# Nanobody mutations against chloroplast translation initiation factor IF-1

The target was chloroplast translation initiation factor IF-1 from Cupressales: MNKKNYIIVEGLVTEAFPNGMFTVHLDNGEDVLTCISGKIRYKSIRILRGDRVKVELTPYDLRKGRIIFRCPPKSINGYDDDADVIF

The starting nanobody, numbered sequentially along its chain, was: EVQLVESGGGLVQPGRSLTLSCAASGFTFSTATLGWYRQAPGKQRELVAAIDEVRGVYADSVKGRFTISRDNAKNSIYLQMNSLRPEDTALYYCARFEKDPSGNEIEYWGQGTQVTVSS

Predicted complex (target, then binder):
Amino acid sequence: MNKKNYIIVEGLVTEAFPNGMFTVHLDNGEDVLTCISGKIRYKSIRILRGDRVKVELTPYDLRKGRIIFRCPPKSINGYDDDADVIF
Amino acid sequence: EVQLVESGGGLVQPGRSLTLSCAASGFTFSTATLGWYRQAPGKQRELVAAIDEVRGVYADSVKGRFTISRDNAKNSIYLQMNSLRPEDTALYYCARFEKDPSGNEIEYWGQGTQVTVSS
Repeated sequence: MNKKNYIIVEGLVTEAFPNGMFTVHLDNGEDVLTCISGKIRYKSIRILRGDRVKVELTPYDLRKGRIIFRCPPKSINGYDDDADVIF
Repeated sequence: EVQLVESGGGLVQPGRSLTLSCAASGFTFSTATLGWYRQAPGKQRELVAAIDEVRGVYADSVKGRFTISRDNAKNSIYLQMNSLRPEDTALYYCARFEKDPSGNEIEYWGQGTQVTVSS
């Protein structure tokens, strides 16, 4: 019921595909194939090669993930979890 | 009958290391995805690491400090925990993640092993 089984990890978008999928090189060193979350789509947030993102991984298939957050440039005080709020 | 038996927990000082073990039985181990949850009192359960046949993944809170591994000959997974901090204090559970032929997601876990990091 509750979806807290997932691992959320940060990574770098290394490839964007025409079908709306992305390869993300996770900070743990693994590459995963991802799609965007409904929240990203609803907010009209564009994901590009070179963006840092947070990816939700399901333990039932670790080969796939879902981009849930586009990281902004790092602020000085660690307000880094809100993609469209800087400082 | 799926069984997952955790061991290796204990009381350790901050900065020290501990290795958890999980012995598994009752399923085909070599193709299974397994992982480690933790739950501190009053907190939601957190999946900290998972491993399939070829890759391990880690939550950001433990990346660089914890390493998950598997030994298919011993039907076991391990969690090497280095540079332990008080916030790592929790009950640690071994888990198995299964998707049945109908697509239902099924989760098994053991009774857990306590890790306490305190001065």

All structures and binding effects described here were computed, and none was measured in an experiment.

## Trial 1: G56T and E107Y

The G56T/E107Y variant was predicted to bind worse than the starting nanobody, which remained the working design. Binder E107, in CDR3, had hydrogen-bonded to target N5, while G56, in CDR2, had grazed target N28. The variant could not be placed reliably, so the loss of that bond is only a possible explanation.

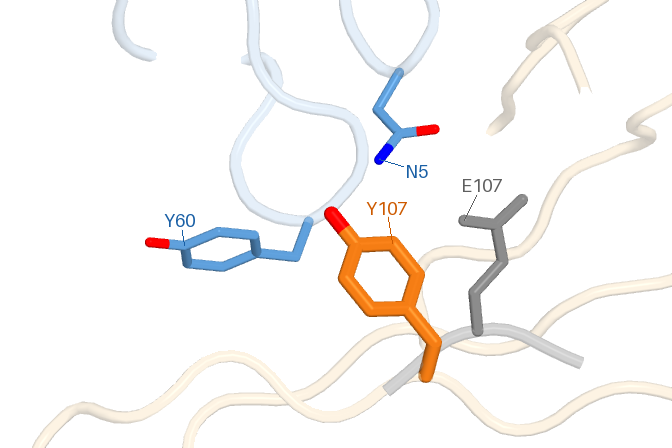
E107Y near target N5 and Y60, with the old side chain in gray, the new one in orange and target residues in blue. The close-ups each come from a single predicted structure, whose polar contacts are dashed; the description keeps to bonds found in a majority of the models.

## Trial 2: R55S and G56M

Introduced together, R55S and G56M were a setback for predicted binding. Binder R55, in CDR2, had rested against target E30, L62 and R63 and hydrogen-bonded to the backbone of target D31. No dependable complex emerged, but serine is probably too short to span these residues.

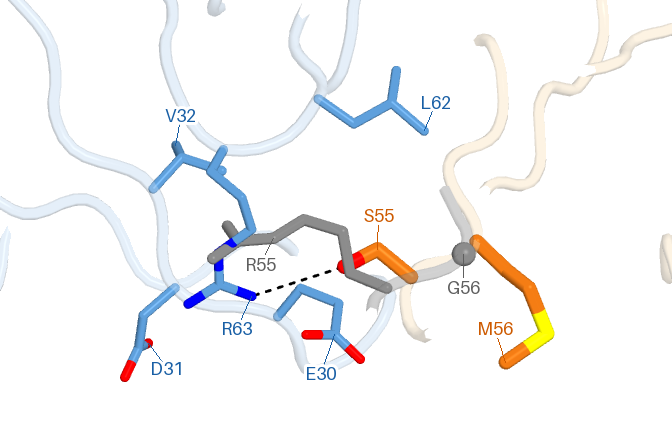
R55S and G56M beside target E30, D31, L62 and R63.

## Trial 3: V57D and A59I

With V57D and A59I in CDR2, modelled binding appeared greatly diminished. Binder V57 had sat against target I7, L57 and L62, whereas A59 had only brushed target I7. The variant's placement was uncertain. Burying aspartate on this hydrophobic patch would plausibly strip water from its charge without supplying a partner.

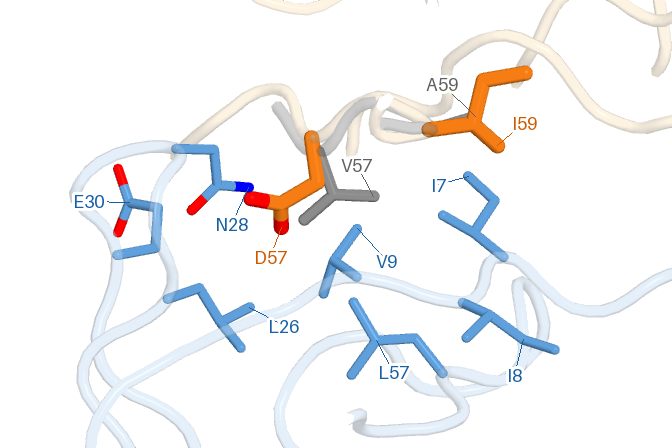
V57D and A59I laid onto the earlier design's pose, near target I7, V9 and L57.

## Trial 4: R55E and V57K

The R55E/V57K variant was expected to bind far worse. It had no well-defined position on the target. Judging from the old contacts, glutamate at binder position 55 could be repelled by target E30, and lysine would bring a charge to target I7, L57 and L62, where valine had fitted.

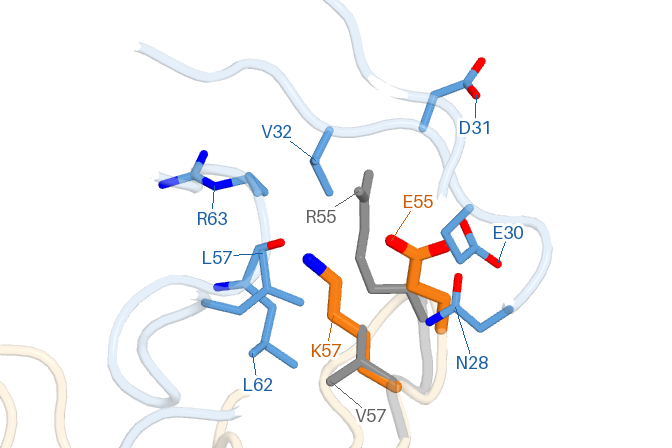
R55E and V57K laid onto the earlier design's pose, near target E30, L57 and L62.

## Trial 5: D52M and R55I

In this binder, D52M and R55I were a step backward for computed binding. Both original CDR2 residues had touched target L62, and R55 had also reached target E30, D31 and R63. Making both hydrophobic did not help despite the neighbouring leucine, and without a trustworthy structure the cause remained open.

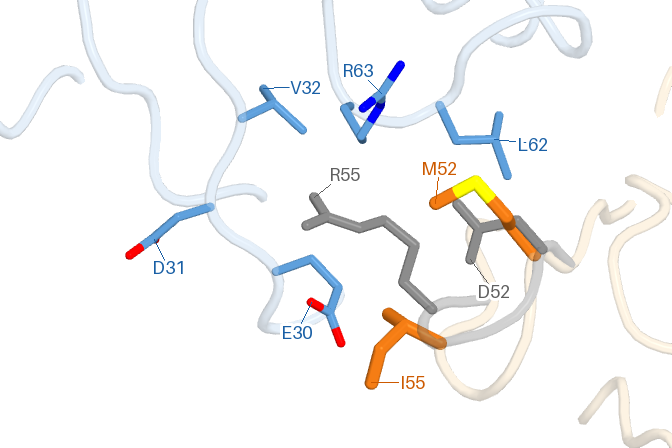
R55I and D52M laid onto the earlier design's pose, near target E30, L62 and R63.

## Trial 6: T33W and V57Y

In the presence of T33W and V57Y, predicted binding appeared about unchanged, and neither was kept. The nanobody, however, docked differently. Binder position 33, in CDR1, exchanged target L62 for R70, P72, P73 and I76, while position 57 left the hydrophobic patch for target I76 and D81. The tie therefore did not show that the original site could accommodate these rings.

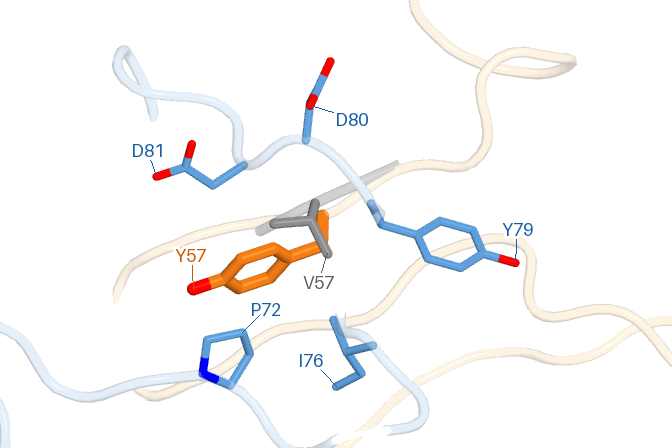
V57Y near target I76, Y79 and D81, with the old binder laid onto the new pose.

## Trial 7: A59F and E105G

The A59F/E105G variant bound worse in the predictions. Binder A59 had lightly touched target I7, and E105, in CDR3, had leaned on target Y60. The new contacts could not be established, although glycine has no side chain to offer the tyrosine and phenylalanine may have been too bulky.

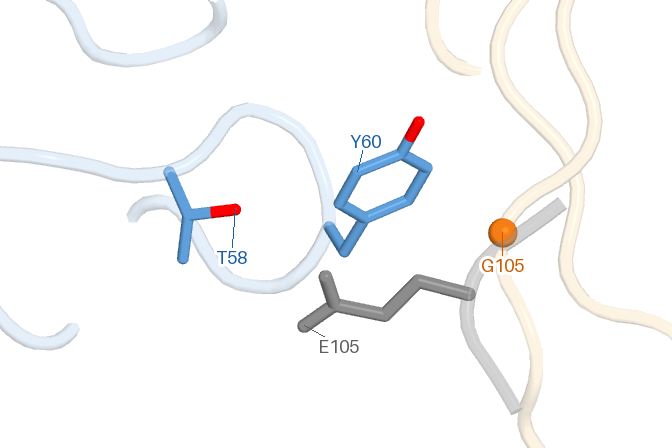
E105G beside target T58 and Y60.

## Trial 8: Y58F and K99Y

Together, Y58F and K99Y were roughly neutral for modelled binding and were not retained. Binder position 58, in CDR2, stayed at the fringe of target I7 and V9. In CDR3, Y99 met target Y60 more fully than lysine had, and the binder's I106 backbone gained a hydrogen bond to that residue. Binder Y37 and E107 lost their hydrogen bonds to target N5, perhaps cancelling the gain.

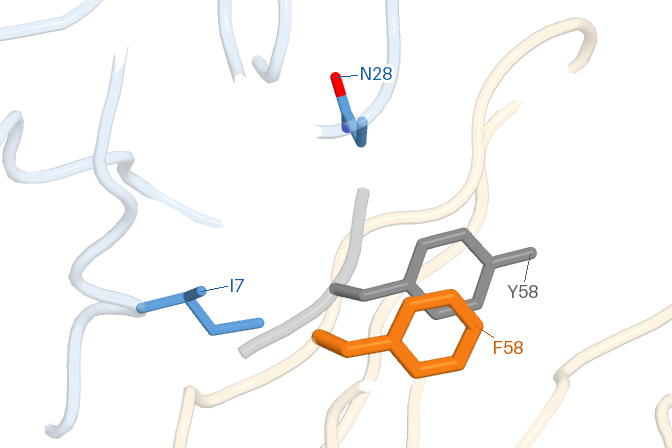
Y58F beside target I7 and N28.

## Trial 9: V57D and Y58W

With V57D and Y58W, computed binding appeared sharply reduced. Binder V57 had covered the hydrophobic patch, while Y58 had merely skirted target I7 and V9. No reliable pose was found. As in trials 3 and 4, a charge at position 57 was the likely problem, though a second mutation accompanied it each time.

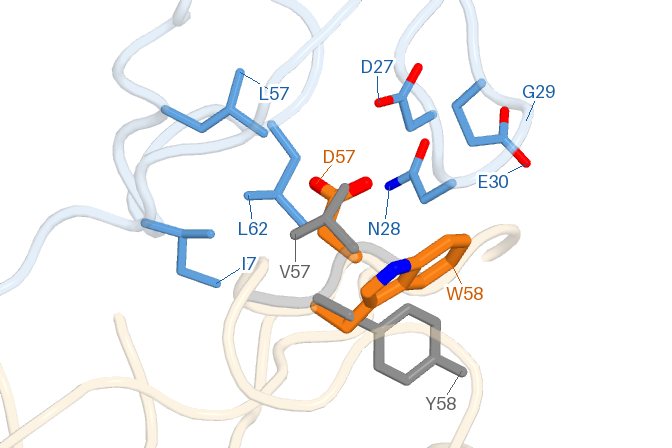
V57D and Y58W laid onto the earlier design's pose, near target I7, N28, L57 and L62.

## Trial 10: A50Y and E107F

The A50Y/E107F variant was predicted to bind much worse. Binder A50, in CDR2, had lain just within reach of target I7 and L62, where tyrosine might not fit. Phenylalanine also could not reproduce the hydrogen bond from binder E107 to target N5. The complex was too uncertain to test either explanation.

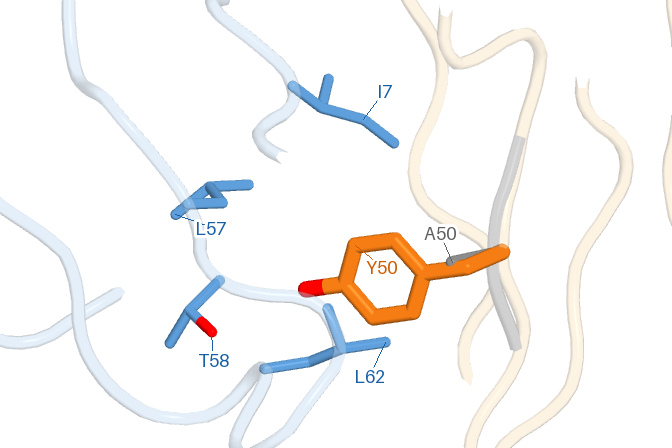
A50Y laid onto the earlier design's pose, near target I7, L57 and L62.

## Trial 11: V54T and Y58D

Introduced into the starting nanobody, V54T and Y58D were a large improvement for predicted binding, and the variant became the working design. Binder V54, in CDR2, had made no lasting contact, whereas threonine, similar in size but bearing a hydroxyl, hydrogen-bonded to target R63. Binder D52 gained a salt bridge to the same arginine, and the G56 backbone a hydrogen bond to target N28. Binder D58 remained peripheral.

These polar gains apparently outweighed some lost packing and the closeness of the like charges on binder R55 and target R63. The contacts pointed toward T54, although its effect was not isolated.

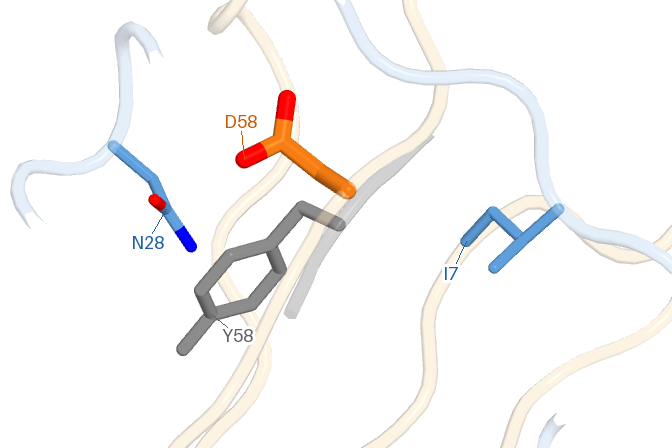
Y58D beside target I7 and N28.

## Trial 12: E53R and D58Y

In the presence of E53R and D58Y, modelled binding appeared far weaker than that of the new working design. Binder position 53, in CDR2, made no stable contact in either form, and position 58 stayed marginal. However, binder D52 and T54 both lost their bonds to target R63. An extra arginine near binder R55 may have made the loop less hospitable to that positive residue.

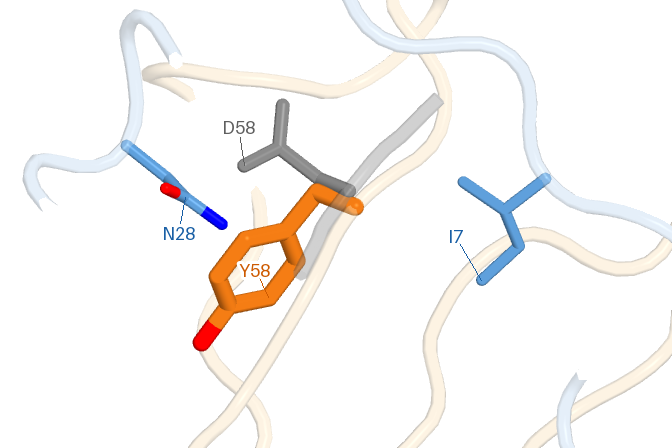
D58Y beside target I7 and N28.

## Trial 13: E53R and R55M

The E53R/R55M variant was expected to bind about as well as the working design and was set aside. Binder R53 again found no steady partner. M55 gave up arginine's salt bridge to target E30 and hydrogen bond to target D31, but lay against target E30, L62 and R63 without charge repulsion. Binder K63 gained salt bridges to target E10 and D27 while approaching the like-charged target R52. Gains and losses seem to have balanced.

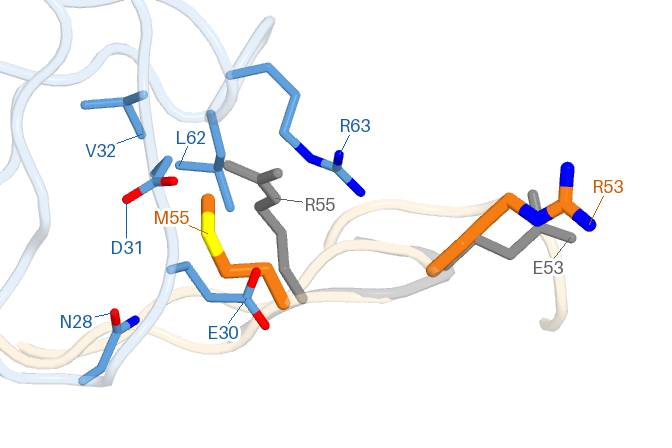
R55M and E53R with target E30, D31, L62 and R63.

## Trial 14: R55M and D58Y

Combined, R55M and D58Y were an improvement for computed binding, and both entered the working design. Binder M55 again traded arginine's polar bonds for packing against target E30, L62 and R63, while the restored Y58 only grazed target I7 and I8. Binder T33, L47 and V57 gained contacts with target L62, N5 and V9, respectively, although others were lost, including the hydrogen bond to target N28.

A long, uncharged side chain plausibly suited position 55 because it could cover target L62 without repelling the adjacent R63. The share owed to Y58 could not be separated.

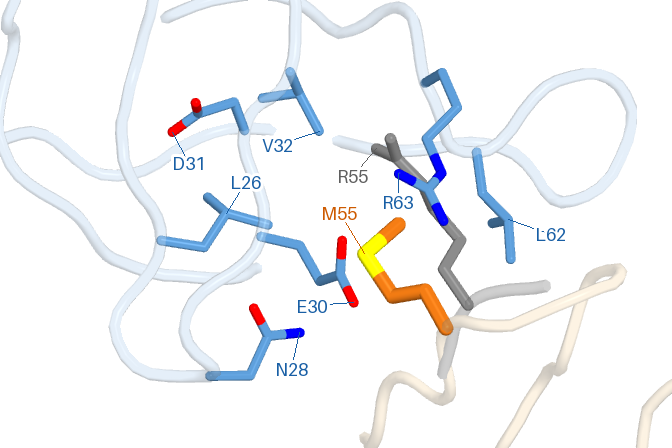
R55M beside target E30, D31, L62 and R63.

## Trial 15: M55R and G56S

With M55R and G56S, predicted binding appeared diminished. Binder R55 recovered its salt bridge to target E30 and hydrogen-bonded to the target backbone at D31 and L62, while S56, like glycine, scarcely reached target N28. The salt bridge between binder D52 and target R63 disappeared, suggesting that arginine's added bonds came at the expense of a neighbouring interaction.

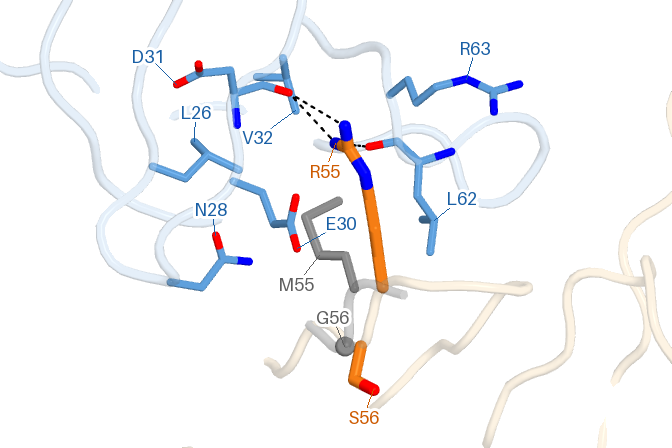
M55R and G56S near target N28, E30, L62 and R63.

## Trial 16: F97K and E105W

The F97K/E105W variant was modelled as binding worse. Binder F97, in CDR3, had covered target P59 and Y60, but lysine reached only Y60. W105 touched that tyrosine as glutamate had, while binder E107 lost both its packing and its hydrogen bond there. A new ring at position 105 apparently could not replace the one removed at 97.

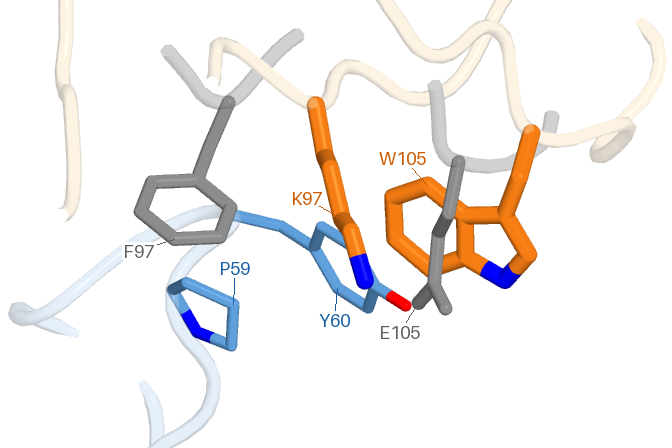
F97K and E105W beside target P59 and Y60.

## Trial 17: M55R and G56A

Introduced into the working design, M55R and G56A were a setback for predicted binding. Binder R55 made the same contacts as in trial 15, and A56 lost touch with target N28. Framework residues Q44 and R45 gained hydrogen bonds to target N5, but Y37 and L47 no longer packed against it, and R45 approached the like-charged target K4. This second decline supported methionine over arginine, although both variants also sacrificed the flexible G56.

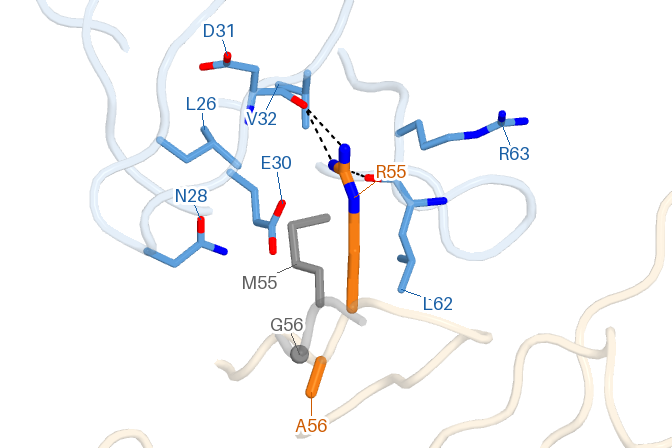
M55R and G56A near target N28, E30, L62 and R63.

## Trial 18: M55Q and E98M

In the presence of M55Q and E98M, computed binding appeared greatly reduced. Binder Q55 stayed against target E30 and hydrogen-bonded to the backbone of target L62, but lost methionine's packing with L62 and R63. Position 98, in CDR3, hardly touched target Y60 in either form. Binder L47 also lost packing with target N5 and P59, as did E107 with target Y60. Glutamine approximates methionine in length, so its polarity may have been the drawback.

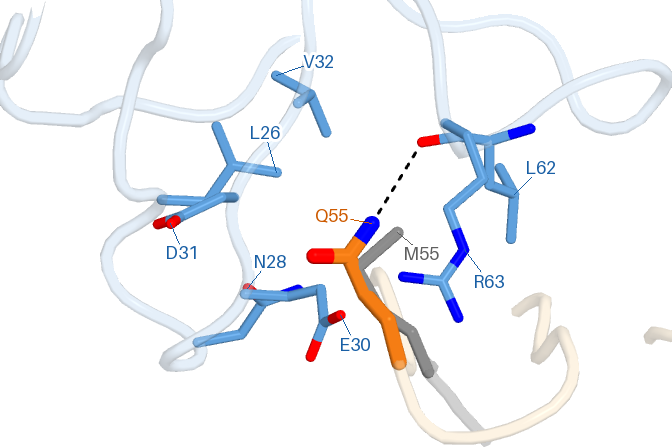
M55Q beside target E30, L62 and R63.

## The final design: V54T and R55M

The best design came from trial 14 and was predicted to bind far better than the start. With Y58 restored, it differed from the starting nanobody only by V54T and R55M.

Its sequence was: EVQLVESGGGLVQPGRSLTLSCAASGFTFSTATLGWYRQAPGKQRELVAAIDETMGVYADSVKGRFTISRDNAKNSIYLQMNSLRPEDTALYYCARFEKDPSGNEIEYWGQGTQVTVSS

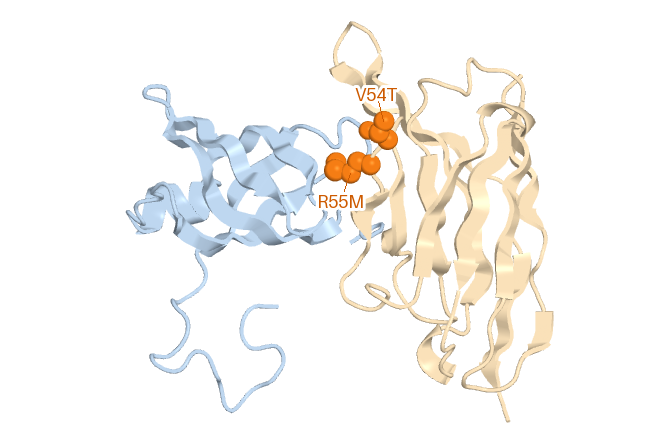
The final complex, with the target in pale blue, the binder in pale orange and the side chains that differ from the start as orange spheres.

## What the predictions favored

The predictions favored a CDR2 that combined polar recognition with hydrophobic packing. Binder D52 and T54 offered a carboxylate and a hydroxyl to target R63, the flexible, uncharged M55 lay across target E30, L62 and R63, and the compact V57 covered target I7, V9 and L62. Small residues at binder positions 33 and 50 also met target L62.

In CDR3, the preferred arrangement kept aromatic F97 against target P59 and Y60, E105 against Y60, and E107 bonded to target K3 and Y60. Framework residues Y37 and Q44 to L47 held the target's K3 to I7 segment through packing and backbone hydrogen bonds.

The clearest feature to avoid was a charge at binder position 57. Variants that replaced G56, or put aromatic rings at position 50 or 107, also fared poorly, as did those with serine, glutamate, glutamine or isoleucine at position 55. Because every trial changed two residues, these preferences for individual positions remain inferences.